# Nanobody variants against a halobacterial sugar metabolism cluster protein

The site on this sugar metabolism cluster protein from Halobacteria poses a problem of mixed chemistry. A largely hydrophobic helix lies beside a strand and loops, with polar and charged groups scattered among the nonpolar ones. A binder has to cover the greasy surface without taking water away from polar groups that it cannot pair.

Target sequence: MAGPLELNRAVPGGRVEMFAILDASYPGGWFYRFQYYHPEDGEILRYDNAHDDDTLGNHHRHVADGEDTALAFQSLVAHVSLFFTEIARIIEETPHD

Starting nanobody (VHH, 124 residues): EVQLVESGGGVVQPGRSLRLSCAASGFLLSLSLMHWVRQAPGKGLEWIGNIIFELPPEYNPSLKSLVTISRDDSTNTLYLQMNSLRAEDTAIYYCARSRGFGKNTQSLGPIASWGKGTLVTVSS

Here is the predicted structure of the unmutated complex.
């Protein structure tokens, strides 16, 4: 992927907001934040690399009502794939109206 | 239930174009990492490319000039457009739903679901 990513889209169970820009000063060469959230209930899942963390390292996974964890980074596209794989699982396992 | 059904295969002459379809049910293509893969007679699987969300598709570098992957979210259908077909493009073509990421973005990773396949025969 060559250029900036910025979008917000409705999906089952909430919304997805994706942001990424090329920046050689950030881990992996991208500054990014991927969020899946419910407008009223808040964030469900987030991947980012905004800050280095002594425990989590450079690439972070944040999940509602759970511990934040470290992520291995291969590429932006692989990270997007991992993010949507988790979202799809959450959607498929969660009842909707 | 999750189902993937390819169609559009058949016999075509060299130099022609063909579009394959992959109809999905039981999940949203728009939120899935999807692959096209082919297997020529007596050969292993060859990854063609993938598509995820609204990112540009990724392609096998050796096929990039000959193929285009697209998706119609209103019909939950994945497409493979193939141009300038050659005899070596004869193969069974599969769409596949990823189980998760692989080791890189230009290869086939773990697969959750396979389609039945559609045969393309390029013959003069």
């Amino acid at each position: 992927m060559a250029g900036p990513l910025e979008l917000n889209r409705a999906v089952p169970g909430g919304r997805v907001e994706m942001f990424a820009i090329l920046d050689a000063s950030y881990p992996g060469g991208w500054f990014y934040r991927f969020q899946y959230y419910h407008p009223e209930d808040g964030e469900i899942l987030r991947y980012d690399n905004a800050h280095d963390d002594d425990t989590l390292g450079n690439h972070h996974r944040h999940v509602a009502d759970g511990e934040d964890t470290a992520l291995a980074f291969q590429s932006l596209v692989a990270h997007v794939s991992l993010f949507f794989t988790e979202i799809a699982r959450i959607i498929e396992e969660t009842p909707h109206d | 239930e999750v189902q993937l059904v390819e169609s559009g295969g058949g016999v075509v002459q060299p130099g022609r174009s063909l579009r394959l379809s992959c109809a999905a049910s039981g999940f949203l293509l728009s939120l899935s990492l999807m692959h096209w893969v082919r297997q020529a007679p007596g050969k292993g699987l060859e990854w063609i490319g993938n598509i995820i969300f609204e990112l540009p598709p990724e392609y096998n570098p050796s096929l990039k000039s000959l193929v285009t992957i697209s998706r119609d979210d209103s019909t939950n259908t994945l497409y493979l457009q193939m141009n300038s077909l050659r005899a070596e493009d004869t193969a069974i073509y599969y769409c596949a739903r990823s189980r998760g990421f692989g080791k890189n973005t230009q290869s086939l990773g773990p697969i959750a679901s396979w389609g039945k396949g559609t045969l393309v025969t390029v013959s003069s």

All structures and outcomes here are computed predictions about the interface, not measurements. Residues are numbered sequentially along each chain, not by an antibody scheme. Each step mutates the reference, meaning the best design so far, and is compared with it.

Step 1. Honestly, the K103E mutant looks like a setback in the prediction. In the reference, Lys103 of CDR3 makes a backbone hydrogen bond to target Gln74, in a loop just before the helix. With glutamate, the nanobody cannot be placed reliably. A backbone bond does not require lysine, so the charge reversal may act through local electrostatics or the shape of CDR3. Lys103 stays.

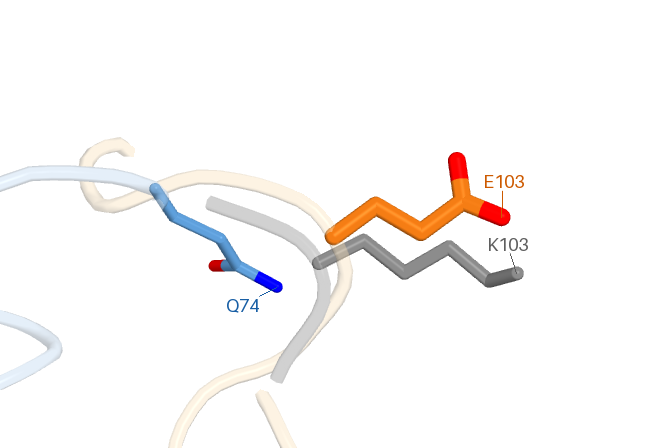
K103E beside target Gln74, with the old side chain in gray, the new one in orange and the target in blue. The close-ups each come from a single predicted structure, whose polar contacts are dashed; some don't hold up in repeat predictions, and the text doesn't count them.

Step 2. Against the target, the F53R variant is predicted to perform worse than the reference. Phe53 of CDR2 rests against target Leu7 and Phe84, whereas the arginine variant has no dependable binding mode. Burying a charge in this nonpolar patch between strand and helix is probably costly, and the mutation is dropped.

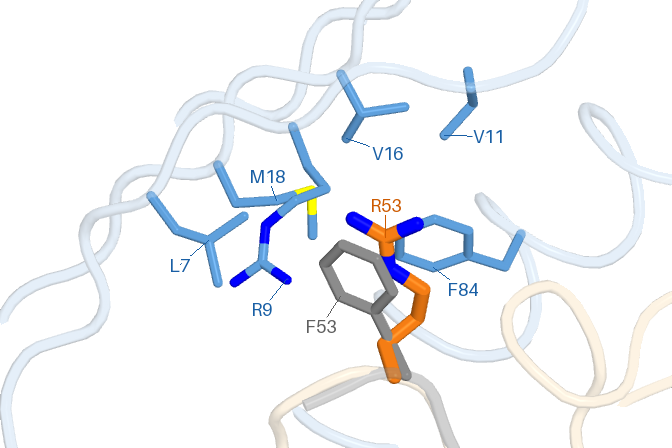
F53R laid onto the reference pose, with target residues including Leu7, Arg9 and Phe84.

Step 3. Consider E54W, which is predicted to worsen binding. Glu54 of CDR2 forms a salt bridge with Arg9 on the target strand. Tryptophan removes the negative charge and adds a bulky ring, and no convincing complex emerges. Either change could be responsible, and Glu54 is retained.

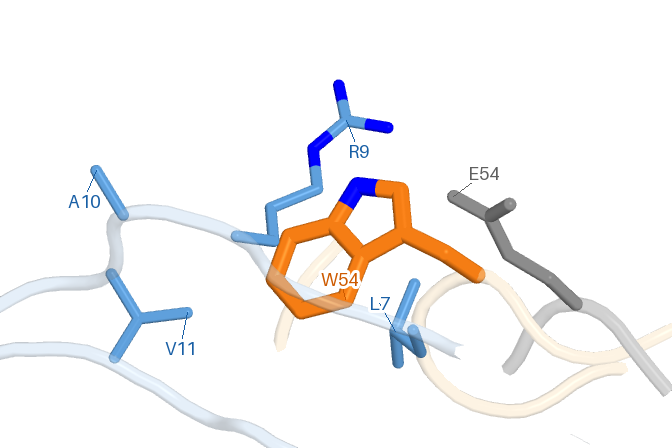
E54W near target Leu7, Arg9, Ala10 and Val11.

Step 4. In terms of predicted binding, R99T leaves the nanobody on par with the reference. Arg99 of CDR3 only grazes target Thr85, and threonine does the same. Neither length nor charge seems to matter much here, and the reference keeps its arginine.

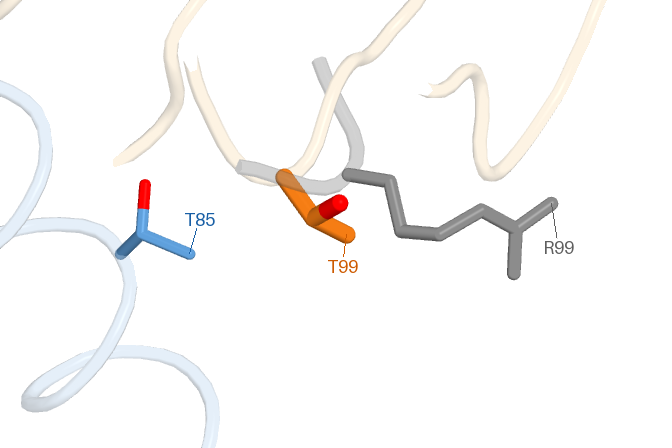
R99T next to target Thr85.

Step 5. The modelled L33V mutant looks like a move backward. Leu33 of CDR1 makes only marginal contact with target Ser81, yet with valine the docking becomes uncertain. So light a contact hardly explains the loss, although the shorter, beta-branched side chain may support the neighboring loops less well. Leu33 remains.

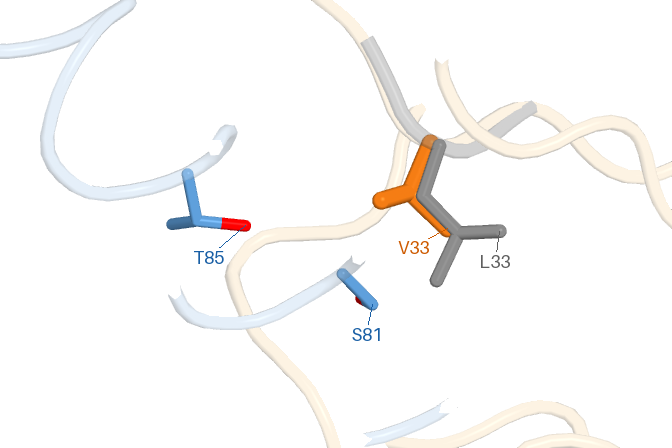
L33V superposed on the reference pose, with target Ser81 and Thr85.

Step 6. Against the target, the T105I variant is computed to do about as well as the reference. Thr105 of CDR3 lies against target Val77 and Ala78, while isoleucine finds no lasting partner. Elsewhere, binder Leu33 gains contact with target Ser81 and binder Phe53 with target Arg9, which may offset the loss. The mutation is not carried forward.

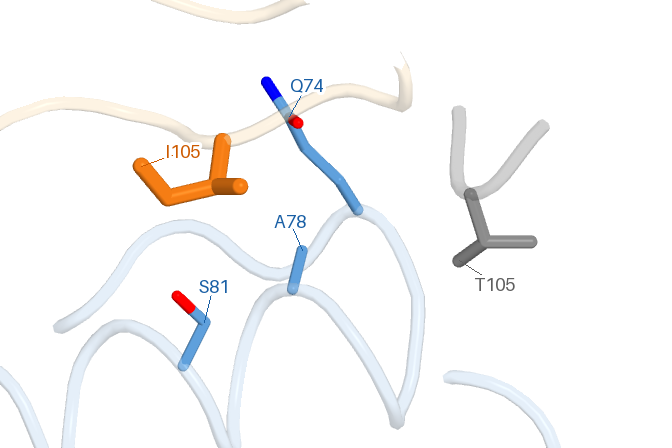
T105I with the old binder laid onto the new pose, near target Gln74, Ala78 and Ser81.

Step 7. Consider I52R, which is expected to weaken binding. Ile52 of CDR2 sits against Ser81 on the target helix, and the arginine variant finds no reliable orientation. A long, charged side chain is probably hard to fit or solvate so close to a mostly nonpolar helix face. Ile52 stays.

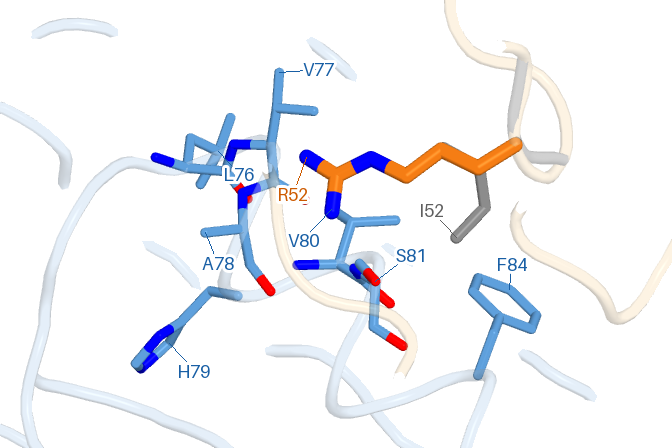
I52R laid onto the reference pose, beside target residues including Val77, Val80, Ser81 and Phe84.

Step 8. In terms of predicted binding, F53A makes the nanobody superior to the reference. Alanine at this CDR2 position gives up the ring's contact with target Leu7 but still meets target Phe84. Target Arg9 gains a backbone hydrogen bond with binder Ser30 and packing from binder Glu54. Taken with F53R, this suggests that a small nonpolar residue lets the surrounding loops settle against the strand. The F53A variant becomes the reference.

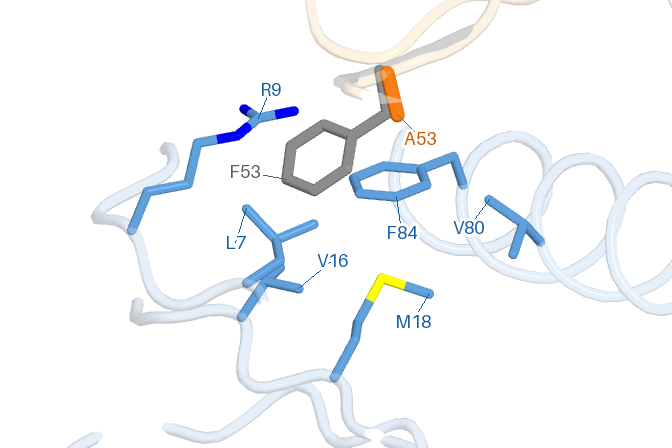
F53A among target Leu7, Arg9, Val16, Met18, Val80 and Phe84.

Step 9. Honestly, the R97K mutant looks like a loss in the calculation. Arg97 of CDR3 forms a salt bridge with target Glu92, but lysine holds no stable contact despite its equal charge. Binder Arg71 also ends up near the like charge of target Arg9. Arginine's longer reach and forked tip may be what sustain the bridge in this pose, and Arg97 is kept.

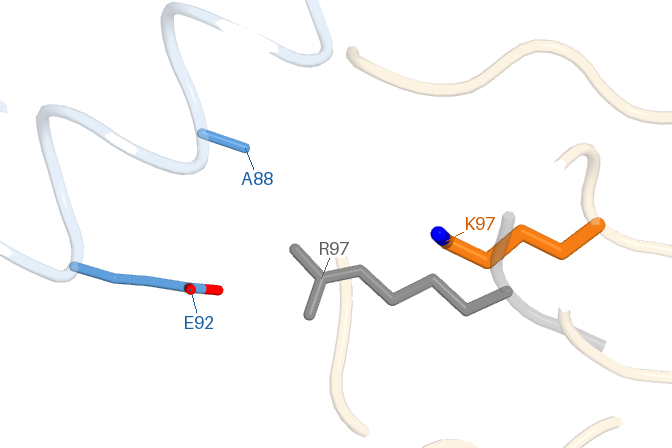
R97K with target Ala88 and Glu92.

Step 10. Against the target, the G102Y variant is predicted to perform far worse than the reference. Gly102 of CDR3 just brushes target Gln74, and with tyrosine the model cannot settle on a complex. The loop may lack room for a ring, or need backbone angles that glycine adopts most easily. The reference is unchanged.

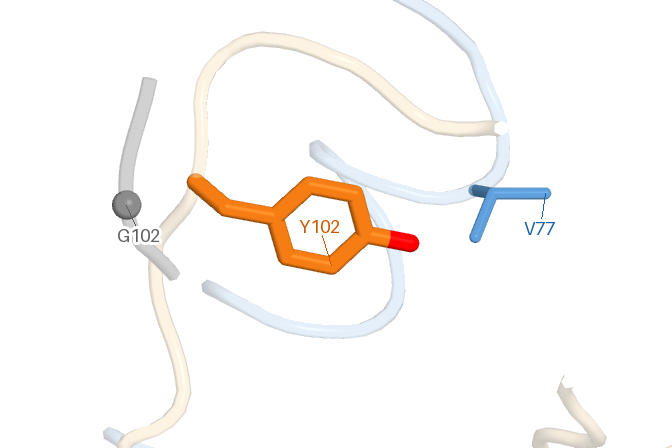
G102Y near target Val77.

Step 11. Consider L28W/R97E, which worsens modelled binding. In CDR1, Trp28 leans on target Pro12 just as leucine does. In CDR3, Glu97 loses the salt bridge to target Glu92 and now shares that residue's charge. The lost bridge is a plausible cause, in line with step 9, but the two mutations are not separated here. Neither is kept.

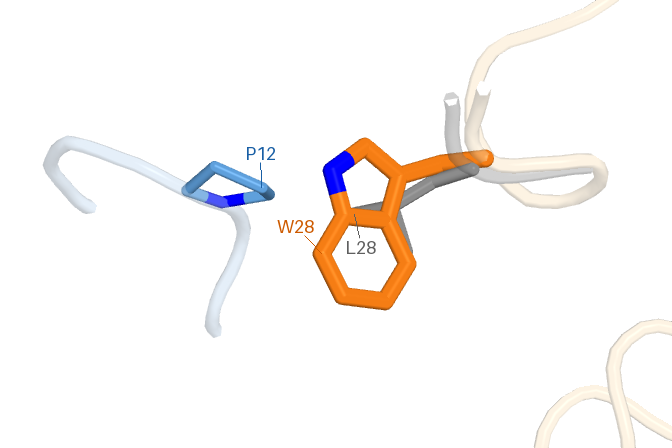
L28W against target Pro12.

Step 12. In terms of binding the target, L29F/S98D is predicted to make the nanobody superior to the reference. Neither position 29 in CDR1 nor position 98 in CDR3 has a persistent target contact before or after, but the pose shifts. Binder Leu28 gains target Ala88 and Ile91, and binder Ile52 gains target Val80. Meanwhile binder Leu31 leaves target Val11, and binder Glu54 loses its packing against target Leu7 and Arg9. The benefit appears indirect, perhaps from loops reshaped toward the helix, and cannot be assigned to either mutation alone. Both enter the reference.

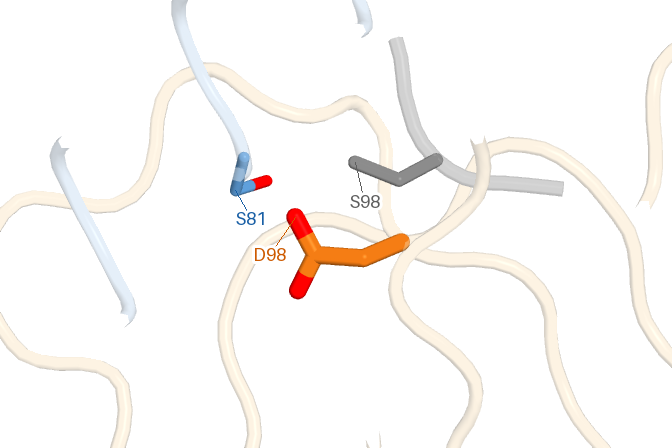
S98D with target Ser81.

Step 13. The modelled L31I mutant looks like a large move backward. Leu31 of CDR1 nestles against target Phe84 and Ile87. Isoleucine keeps only Phe84, and binder Leu28 loses target Ala88 as well. The two isomers are similarly hydrophobic, so shape is the likely issue, with branching next to the backbone fitting this part of the helix poorly. Leu31 stays.

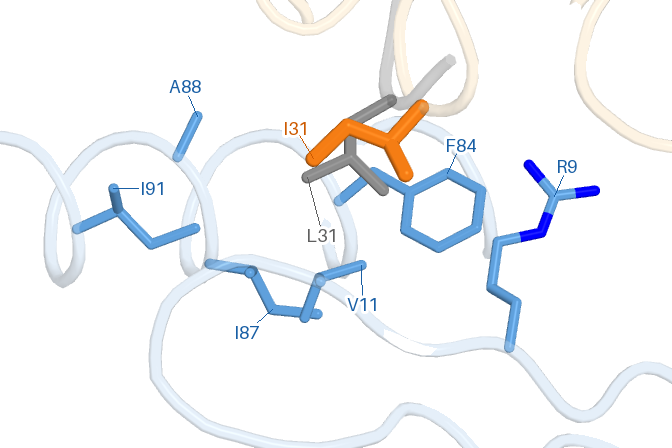
L31I among target residues including Phe84, Ile87, Ala88 and Ile91.

Step 14. Against the target, the S30V/L33V variant is computed to fare worse than the reference. In the reference CDR1, Ser30 lightly touches target Arg9 and Phe84, and Leu33 presses on target Ser81. The variant docks differently, with Val30 on target Val80 and Ser81 and Val33 on target Arg9. L33V is also unfavorable alone in step 5, so the share of S30V is unclear. Both are discarded.

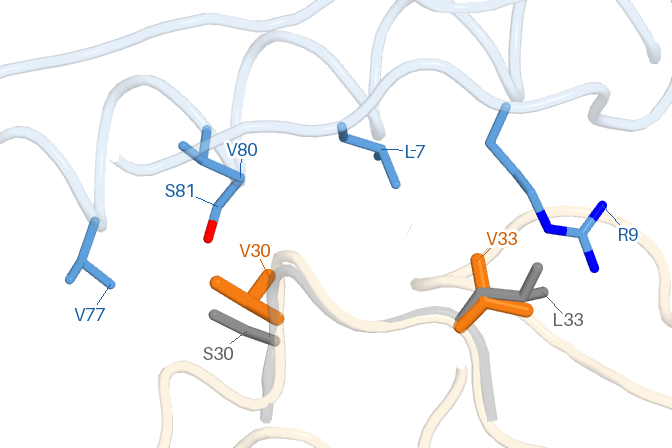
S30V/L33V with the old binder laid onto the new pose, near target Leu7, Arg9, Val77, Val80 and Ser81.

Step 15. Consider F101T, which is predicted to improve binding. Phe101 of CDR3 covers target Leu82 and Thr85, whereas threonine only skims Leu82. Binder Leu33 gains target Val77, while packing is lost between binder Leu28 and target Pro12 and between binder Lys103 and target Gln74. The contacts alone do not make the gain obvious, but removing the ring may let the nanobody seat better along the helix. F101T joins the reference.

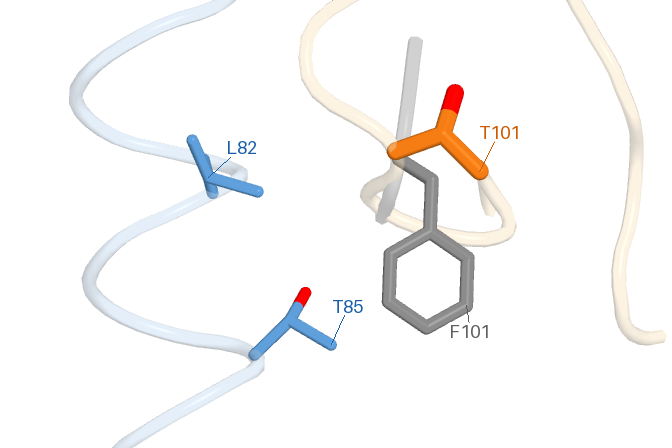
F101T beside target Leu82 and Thr85.

Step 16. In terms of computed binding, G100K makes the nanobody far inferior to the reference. Gly100 of CDR3 is in glancing contact with target Ser81, Leu82 and Thr85, and lysine only brushes Ser81 and Thr85. Binder Thr101 now lies against target Leu82 and Thr85, but binder Leu33 loses target Val77. A long side chain here may push the loop into a poorer seating, and Gly100 remains.

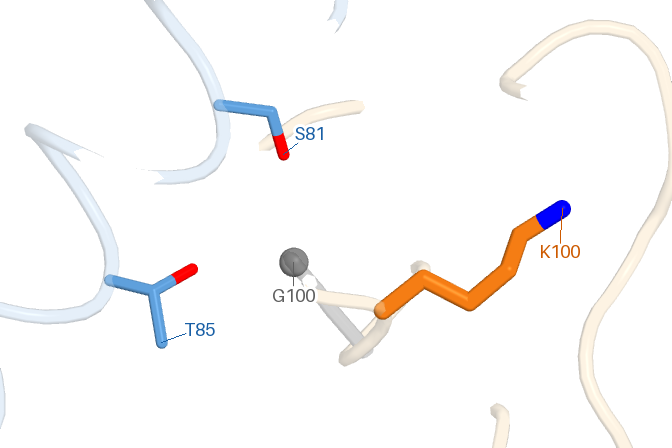
G100K near target Ser81 and Thr85.

Step 17. Honestly, the G102V mutant looks like a setback for predicted binding. Gly102 of CDR3 skirts target Gln74, Ala78 and Leu82, while valine retains only a faint contact with Gln74. Binder Leu33 again parts from target Val77. As with tyrosine, the loop seems to miss glycine's small size or flexibility, and the mutation is dropped.

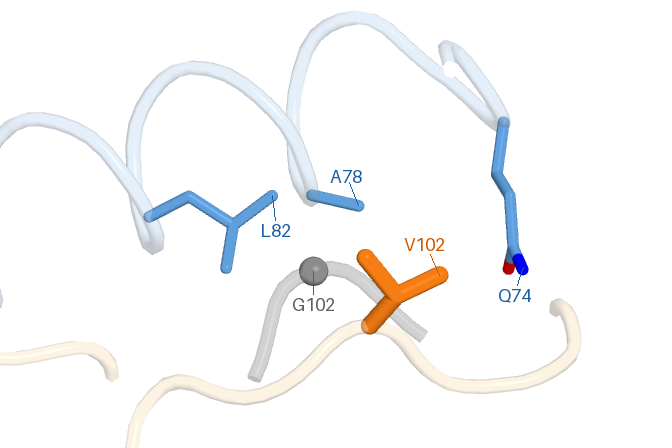
G102V with target Gln74, Ala78 and Leu82.

Step 18. Against the target, the S30R/G102A variant is expected to perform far worse than the reference. Arg30 in CDR1 loses serine's light contacts with target Arg9 and Phe84, and Ala102 in CDR3 loses glycine's with target Gln74, Ala78 and Leu82. The pose shifts, and binder Leu33 comes off target Val77. Repulsion from target Arg9 and the loss of glycine could each contribute. Neither mutation is kept.

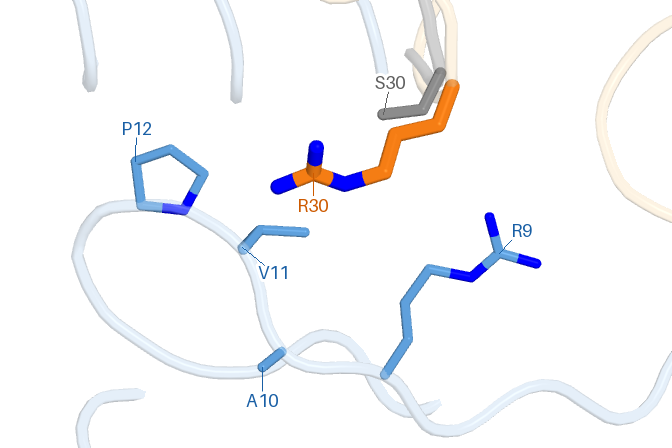
S30R near target Arg9, Ala10, Val11 and Pro12.

Step 19. Consider L28T/L31D, which is predicted to worsen binding greatly. In CDR1, Leu28 contacts target Ala88 and Ile91, and Leu31 contacts target Phe84 and Ala88. With smaller, polar replacements, no trustworthy pose is found. The pair probably strips the hydrophobic cover from this end of the helix, and aspartate would be costly to bury, though the effects are not isolated. Both leucines stay.

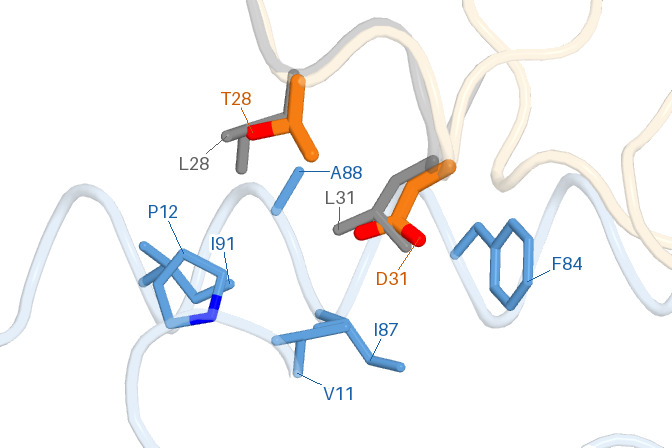
L28T/L31D laid onto the reference pose, with target residues including Phe84, Ile87, Ala88 and Ile91.

The best design overall is the variant from step 15, which carries L29F/F53A/S98D/F101T. It ranks far above the starting nanobody in the predictions, and its interface is modelled with confidence.

Final sequence: EVQLVESGGGVVQPGRSLRLSCAASGFLFSLSLMHWVRQAPGKGLEWIGNIIAELPPEYNPSLKSLVTISRDDSTNTLYLQMNSLRAEDTAIYYCARDRGTGKNTQSLGPIASWGKGTLVTVSS

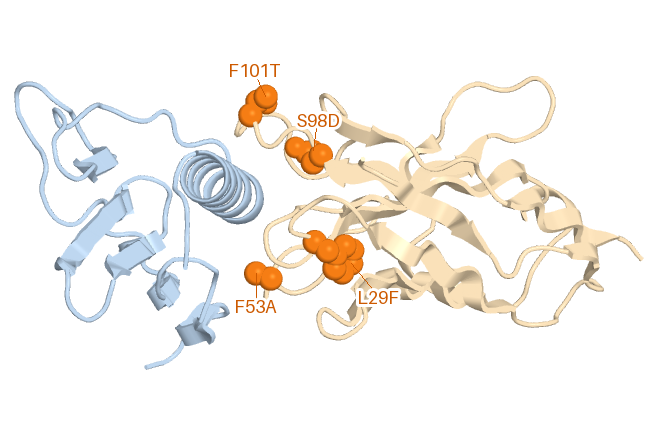
The whole final complex, with the target in pale blue, the binder in pale orange and the side chains that differ from the start as orange spheres.

The predictions favor a binder that lays aliphatic side chains along the target helix. From CDR1, Leu28 covers target Ala88 and Ile91, Leu31 covers target Phe84 and Ala88, and Leu33 covers target Val77 and Ser81. From CDR2, Ile52 meets target Val80, Ser81 and Phe84, and a small Ala53 adjoins the same phenylalanine. Binder Leu55 spans target Pro4, Leu5, Leu76, Val77 and Val80, and binder Glu58 rests on target Val77, although neither position is varied here.

The polar groups around this core call for matching partners. Target Arg9 forms salt bridges with binder Glu54 and framework Asp73, and target Ser75 accepts or donates a hydrogen bond with binder Thr105, a position that tolerates isoleucine in the starting design. Elsewhere in CDR3, the predictions favor the compact run of Gly100, Thr101 and Gly102. They also favor Arg97 and Lys103 over the replacements tried, and binder Phe29 with Asp98 as a pair, although none of these is among the main final contacts.

The changes to avoid in the binder are arginine at 52 or 53, beta-branched replacements for Leu31 or Leu33, polar residues at 28 and 31 together, tryptophan in place of Glu54, and added bulk at Gly100 or Gly102. Larger side chains do not reliably help on this surface: at both 53 and 101, a smaller residue is predicted to bind better than phenylalanine.